User: The target is a VOC domain-containing protein from Cystobacter. The site is largely loops, with aromatic and aliphatic side chains mixed among acidic ones. How does a nanobody cover the greasy parts without stranding polar groups away from water?

Target: MGYAAEIPRRNWFAYFELLSERASSHPLRLEVEDGGGASWRMEQALPLVGIDVESREQGTLEVTVGTLRREFTHHINDPEHVHLLMDDEGNIQCIRIEDRDGVRSLLYFEGEEPVPAWFHADAPGADEAASWT

Starting nanobody: QVQLVESGGGSVQAGGSLRLSCAASGVSGRIPKAGWFRQAPGKQREFVAAIIVIIDVAYYADSVKGRFTITRDNAKNTMYLQMDSLKPEDTAVYYCNAYIQSPSGEVYKYWGQGTQVTVSS

Predicted structure:
């Protein structure tokens, strides 16, 4: 059983910045379902490199996967809706991004280590905790 | 010591409303996620609703969408579940839970004691 939550547009940049950092190298499989009946899908998951939000003009969302020698970037123009699809524990199963034309890009999180949708900041050192005592 | 305390449970006729509260005390860190679960007699505990704080997003089990609303009051460290259009199948003990991050980054899961909701036909 899965659960869906829509991420408000104002939070896309910050969320994907954190997710890209937290889920770096997590195996990600892309699929595209367009309104013309055609679909495209990756045969094999590739390590996540980053999910980037370009907010200047019309807005684009870019999903980059791959290794040091080979990267693939999927571009989503005019994204309108981003949904987190989660399991009962709030771990991400899939991110669904729908553009203005109704084309859906599906980002499946296929790694063995779950990625919580509600991640917390890493504790990279003691400095952050001590600064507020 | 961190404690979660539910309140607002009670008995109501079908079609009625209740508002549950979950007050958090002893919290010295962030609360990245909080939510509600419920358990009817003889059944497993099931998810009801949750808030993911970093993106300010609430999500719900299909059985309660459109009828229940989860909200937060950060100033009071209190979470609410507004339950409208209640049905007899909503009868259960309702538990709040939260994941709470310490200043050093450890995350612990906490549960409240539960509050009974009874919906009669």
């Amino acid at each position: 059983m899965g659960y869906a939550a829509e991420i408000p547009r104002r939070n896309w940049f910050a969320y994907f910045e954190l997710l890209s950092e937290r889920a770096s190298s997590h195996p990600l499989r892309l699929e595209v379902e367009d309104g013309g009946g055609a679909s495209w899908r990756m045969e094999q998951a590739l390590p996540l490199v980053g999910i980037d939000v370009e907010s200047r003009e019309q807005g684009t969302l870019e999903v980059t996967v791959g290794t040091l020698r080979r990267e693939f970037t999927h571009h989503i123009n005019d994204p309108e809706h981003v949904h987190l699809l989660m399991d009962d524990e709030g771990n991400i199963q899939c991110i669904r991004i729908e553009d203005r034309d109704g084309v859906r890009s599906l980002l499946y999180f296929e790694g063995e280590e779950p990625v919580p949708a509600w991640f917390h900041a890493d504790a990279p050192g003691a400095d952050e905790a001590a600064s507020w005592t | 010591q961190v404690q979660l305390v539910e309140s607002g449970g009670g008995s109501v006729q079908a079609g009625g409303s209740l508002r549950l509260s979950c007050a958090a005390s002893g919290v010295s860190g962030r609360i990245p996620k909080a939510g509600w679960f419920r358990q009817a007699p003889g059944k497993q505990r099931e998810f009801v609703a949750a808030i993911i704080v970093i993106i300010d997003v609430a999500y719900y089990a299909d059985s309660v969408k459109g009828r229940f609303t989860i909200t937060r009051d950060n100033a009071k460290n209190t979470m609410y579940l507004q339950m409208d259009s209640l049905k007899p199948e909503d009868t259960a003990v309702y538990y709040c839970n939260a994941y709470i991050q310490s200043p050093s980054g450890e995350v612990y899961k906490y549960w409240g004691q539960g509050t009974q909701v009874t919906v009669s036909s």

Reply: It has to match both shape and polarity. We can compare each variant with the template, meaning the best design so far. Every effect on binding described here comes from a computed assessment of a computed structure, not from an experiment.

User: Is S28T expected to enhance or reduce affinity?

Reply: Neither is expected, so the template stays. Ser28 in the binder's CDR1 has no persistent contact with the target, and neither does threonine, whose extra methyl group apparently finds nothing to rest on.

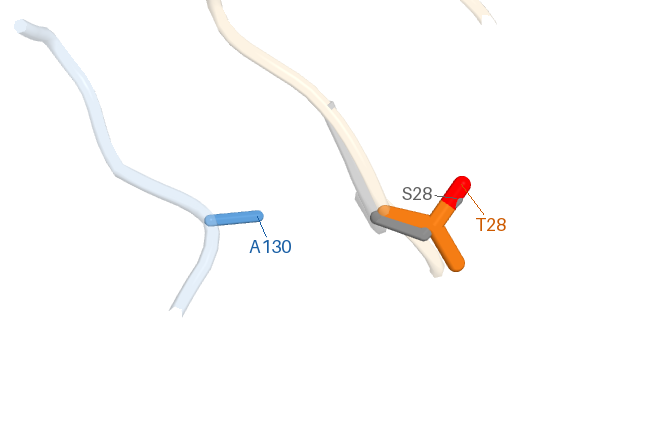
S28T near target Ala130, with the old binder laid onto the new pose, the old side chain gray, the new one orange and the target blue. The close-ups each come from a single predicted structure, whose polar contacts are dashed; the discussion ignores those that don't recur across predictions.

User: What is the predicted net effect of I54Q on binding?

Reply: A net loss is predicted. Ile54 in CDR2 lies against the target's Tyr15 and Trp118, while the glutamine variant cannot be placed reliably. A polar amide is probably a poor replacement for hydrocarbon beside those rings.

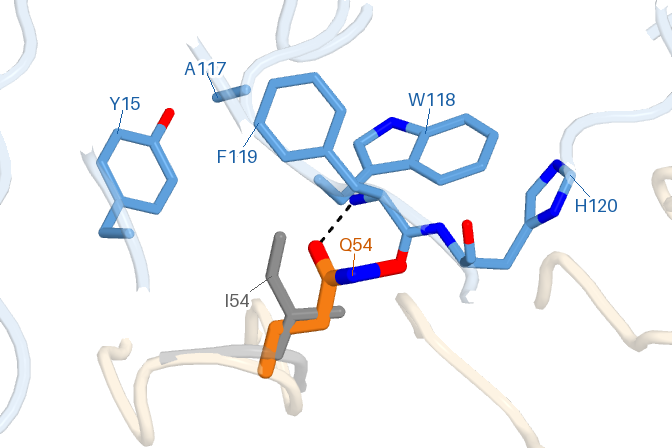
I54Q with target Tyr15, Trp118 and His120.

User: True or false: the I52W variant is predicted to bind less tightly than the template.

Reply: True, modelled binding is weaker. Ile52 in CDR2 nestles against target Met86, Ala117 and Trp118. Tryptophan is also hydrophobic but may be too large here, although its pose is too uncertain to show a clash.

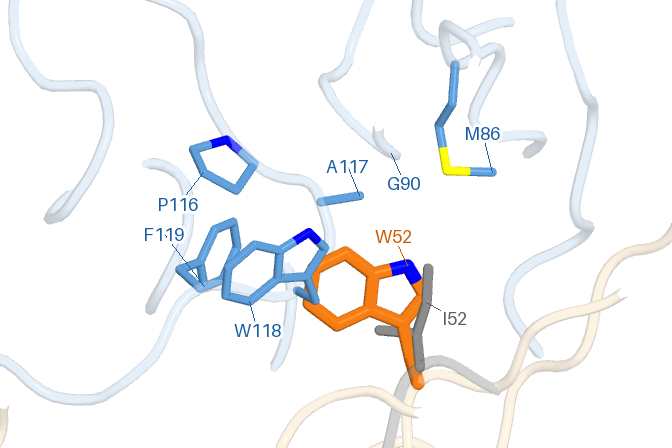
I52W laid onto the earlier design's pose, with target Met86, Ala117 and Trp118.

User: Should we expect V57F to raise or lower affinity?

Reply: It is expected to lower it. Val57 in CDR2 meets the target's small Ala5 and Pro8. The phenylalanine variant has no dependable pose; perhaps this surface cannot accommodate a ring.

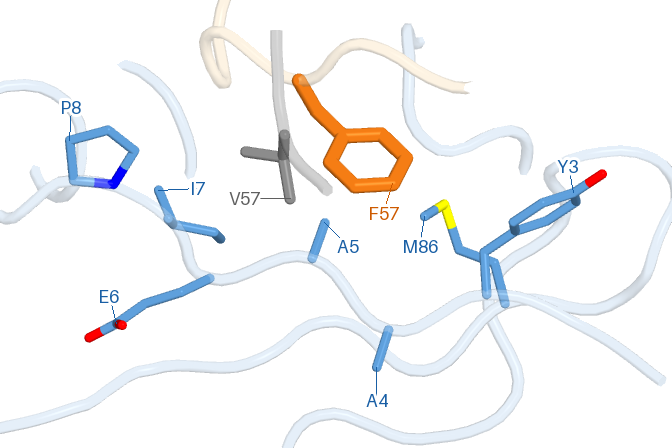
V57F with target Tyr3, Ala5 and Pro8.

User: And what is the net effect of V57L?

Reply: Another predicted loss in binding, again without a trustworthy pose. Leucine is only one carbon larger than valine. Since both larger residues fare worse, target Ala5 and Pro8 seem to suit a compact, beta-branched partner.

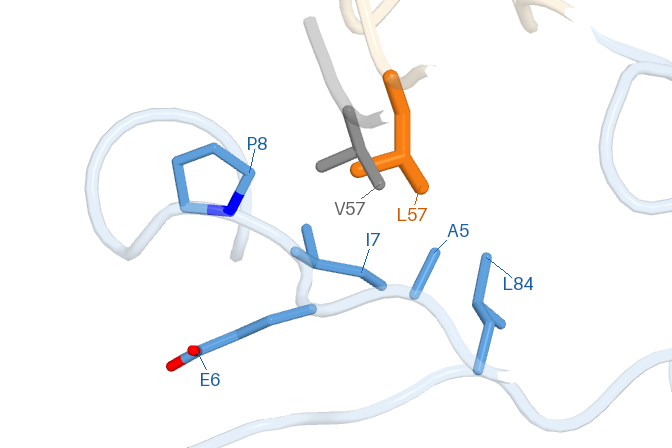
V57L with target Ala5, Pro8 and Leu84.

User: True or false: Y59M loosens predicted binding.

Reply: True, it is predicted to bind less tightly, so the starting design remains the template. Tyr59 in CDR2 spans target Tyr3, Ala5 and Met86. Methionine's placement is unresolved, but a flexible chain plausibly covers that patch less well than a broad, rigid ring.

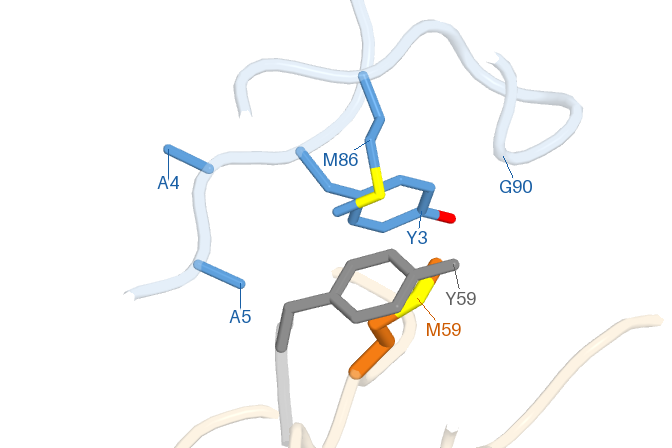
Y59M with target Tyr3, Ala5 and Met86.

User: Is K33R expected to be affinity-enhancing or affinity-reducing?

Reply: It is expected to be strongly enhancing, and this variant becomes the template. Lys33 in CDR1 hydrogen-bonds to the backbone of target Glu89 and leans on Trp118. Arginine keeps the Trp118 contact, lies against Glu89 and bonds to the backbone of Asp88 instead. Its flat, positive guanidinium group may suit an acidic loop next to an aromatic ring.

The benefit may also come from adjustments elsewhere. Binder Phe37 and Phe47 now reach target Asp88, and binder Ile31 reaches target Ser131, although the salt bridge from binder Asp56 to target Arg10 disappears.

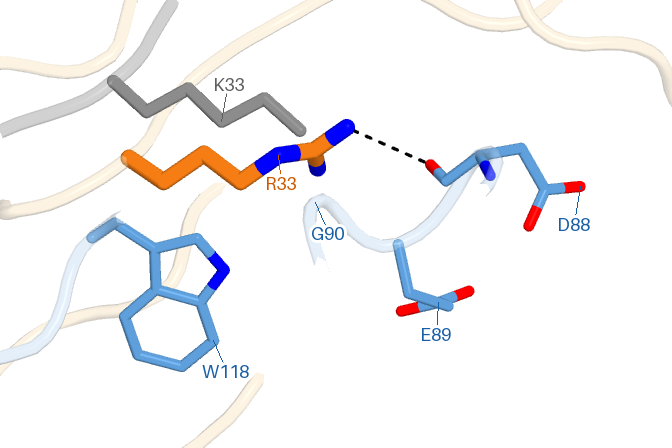
K33R with target Asp88, Glu89 and Trp118.

User: What is the net effect of adding A34P to that template?

Reply: A net gain in predicted binding, so K33R/A34P is carried forward. Both alanine and proline at this CDR1 position touch target Trp132. Meanwhile, binder Ile55 loses its backbone hydrogen bond to target Asn11, and binder Asn74 leaves target Thr133. The contacts alone do not explain the gain; proline may fit the indole ring more snugly or stiffen the binder's backbone.

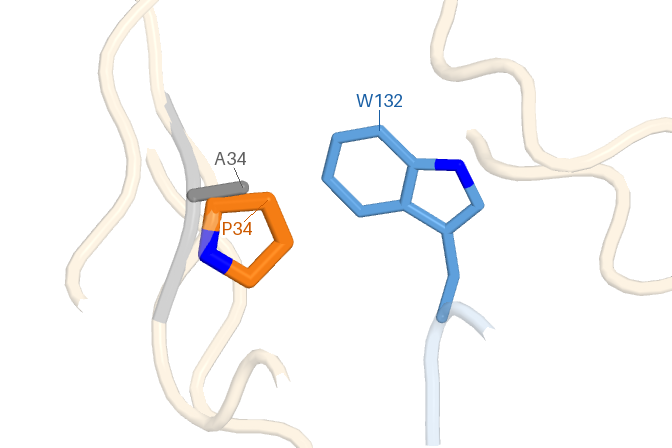
A34P with target Trp132.

User: True or false: the P34R variant is modelled to bind less tightly than the template.

Reply: True, and the predicted loss is large. Pro34 rests on target Trp132, whereas arginine finds no lasting partner and the pose shifts. Binder Ala24 and Ile31 also lose Trp132, and binder Arg30 loses target Pro124, though binder Ile55 regains its bond to target Asn11. A long, charged side chain seems to disrupt the packing around the tryptophan.

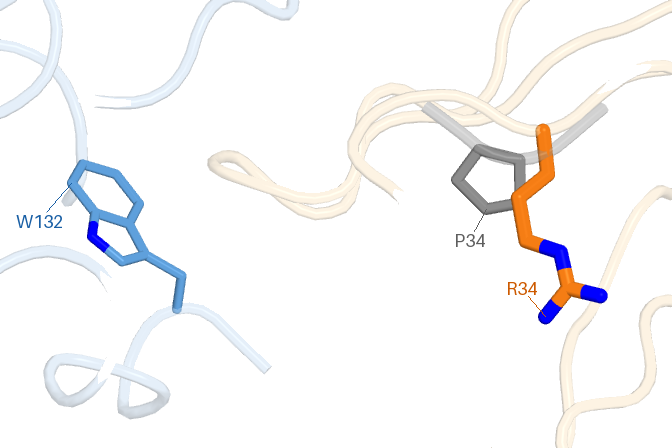
P34R with target Trp132.

User: Is V53H expected to strengthen or weaken binding?

Reply: It is expected to weaken it. Valine and histidine at this CDR2 position both contact target Thr133, and binder Asn74 even returns to that residue. The contacts leave the loss unexplained, though the larger, more polar ring may fit less comfortably.

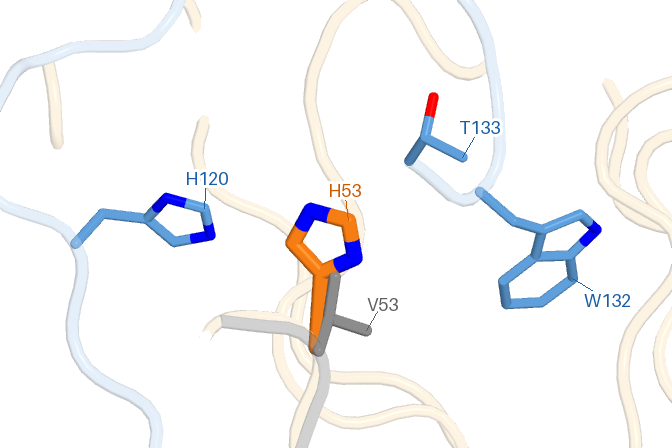
V53H with target His120, Trp132 and Thr133.

User: What net effect does G105D have?

Reply: No net effect on binding is predicted, so glycine stays. Gly105 in CDR3 only grazes target Ala123, and aspartate merely brushes target Arg22, Phe119, His120 and Ala121. Binder Arg33 and Gln101 gain hydrogen bonds to the target backbone at Glu89 and His120, respectively, without evident benefit.

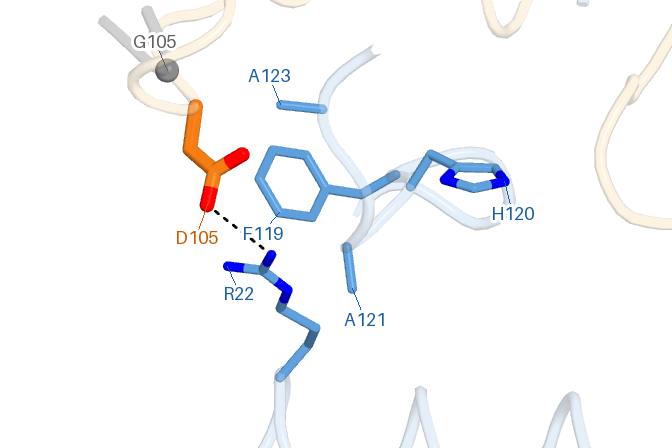
G105D with target Arg22, Phe119, His120, Ala121 and Ala123.

User: True or false: Y99D gives weaker computed binding than the template.

Reply: True, computed binding weakens. Tyr99 in CDR3 hydrogen-bonds to target Glu89 and lies against Trp118. Aspartate still touches Trp118 but loses the bond, and its negative charge may repel Glu89. Binder Arg30 also lets go of target His120 and Pro124, while binder Gln101 picks up a contact with target Trp118.

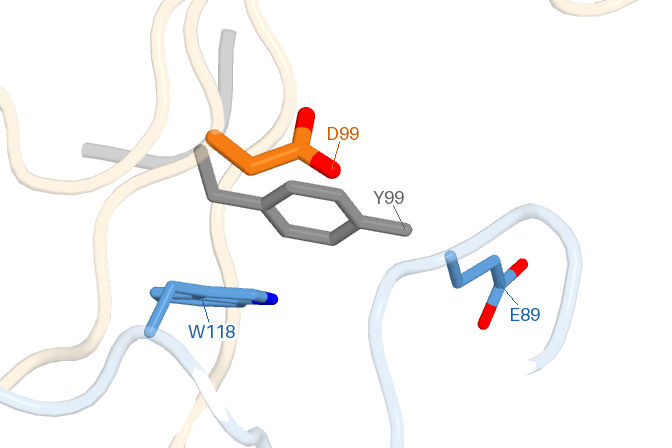
Y99D with target Glu89 and Trp118.

User: Would P34M be expected to enhance or reduce affinity?

Reply: It is expected to reduce it greatly. Methionine loses proline's hold on target Trp132 and the pose shifts, with the same contacts lost and regained elsewhere as for arginine. Because methionine is neutral, size is a likelier shared cause than charge: compact alanine and proline both meet Trp132, and the longer side chains do not.

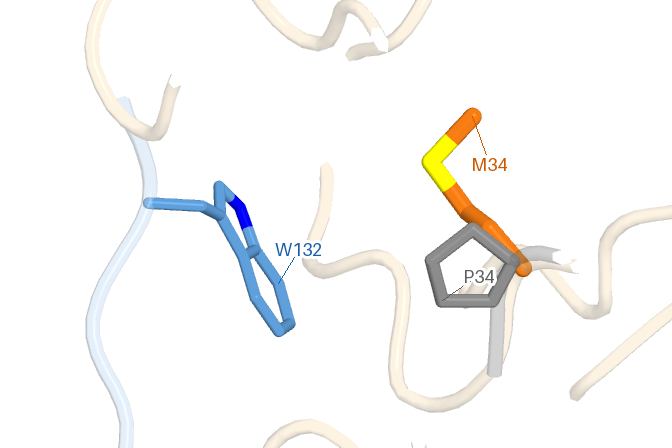
P34M with target Trp132.

User: What is the net effect when the template takes Q101E?

Reply: Predicted binding is essentially unchanged, and the template stands. Gln101 in CDR3 skims target His120, Asp122 and Ala123, while glutamate skims only His120. The position is probably too peripheral for the added charge to matter.

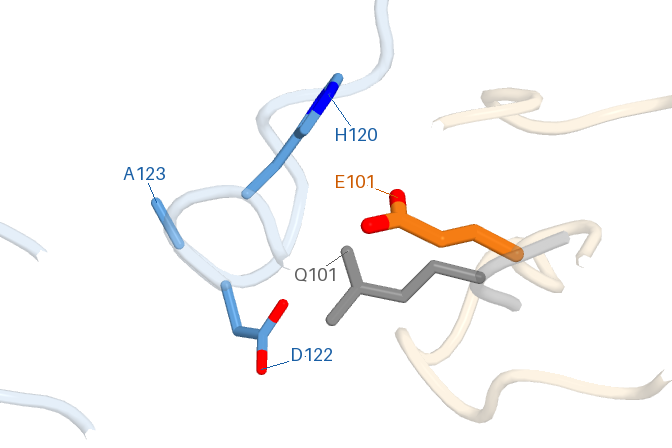
Q101E with target His120, Asp122 and Ala123.

User: True or false: the I54L variant is predicted to bind less tightly.

Reply: False; predicted binding is roughly equal, and isoleucine is retained. In this template, Ile54 of CDR2 contacts target Tyr15 and His120, while leucine keeps only Tyr15. Together with the earlier glutamine result, this suggests that hydrophobic character matters more here than exact branching.

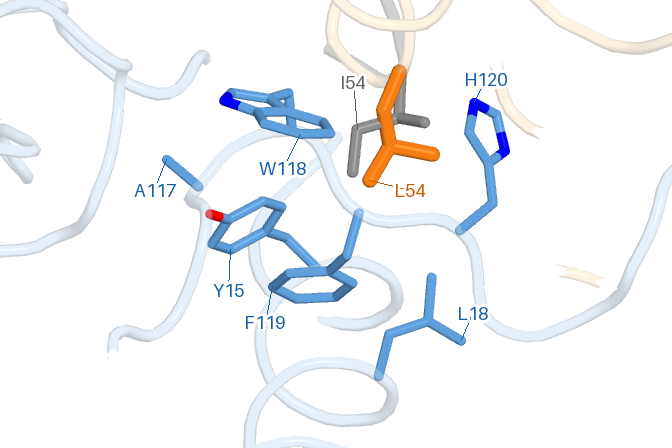
I54L with target Tyr15, Leu18 and His120.

User: Is P32Q expected to raise or lower affinity?

Reply: It is expected to do neither, so the substitution is not kept. Pro32 in CDR1 sits against target Trp118 and His120. Glutamine keeps both, reaches Phe119 and hydrogen-bonds to the His120 backbone. Binder Arg33 switches its hydrogen bond from the backbone of target Asp88 to that of Glu89, binder Asn74 gains target Thr133, and binder Arg30 loses target Pro124. These changes may simply cancel.

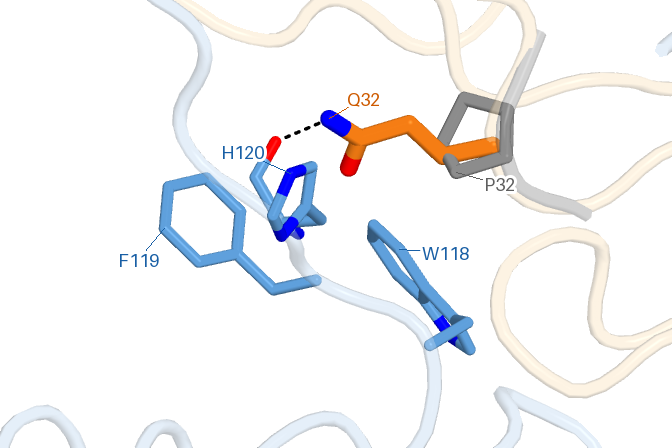
P32Q with target Trp118, Phe119 and His120.

User: Which design is best overall?

Reply: K33R/A34P, which has a confidently modelled interface and is predicted to bind far better than the starting nanobody.

Its sequence: QVQLVESGGGSVQAGGSLRLSCAASGVSGRIPRPGWFRQAPGKQREFVAAIIVIIDVAYYADSVKGRFTITRDNAKNTMYLQMDSLKPEDTAVYYCNAYIQSPSGEVYKYWGQGTQVTVSS

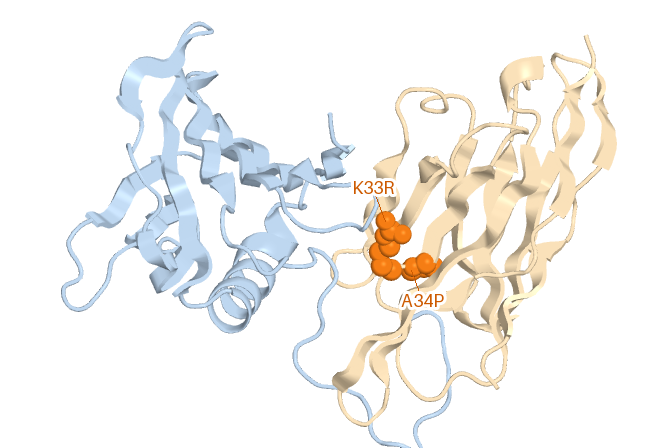
The whole final complex, with the target pale blue, the binder pale orange and the K33R/A34P side chains as orange spheres.

User: What does this target want from a binder?

Reply: The predictions favor close packing around the target's Trp118 and Trp132, with polar partners for its acidic loop. Binder Pro32, Arg33, Ile52, Tyr99 and Val107 gather around Trp118, while binder Ala24, Ile31, Pro34, Asn77 and Met79 meet Trp132. Binder Arg33 and Tyr99 hydrogen-bond to the acidic loop, and binder Lys109 forms a salt bridge with its Glu89.

On the binder, they favor arginine at 33, a compact residue at 34, preferably proline, and tyrosine at 59 and 99. In CDR2 they favor modest aliphatic side chains: isoleucine at 52, valine at 53 and 57, and isoleucine or leucine at 54. The substitutions tried at 28, 32, 101 and 105 make little predicted difference. They disfavor extra bulk at 52 and 57, histidine at 53, glutamine at 54, methionine at 59, aspartate at 99 and, above all, a long side chain at 34.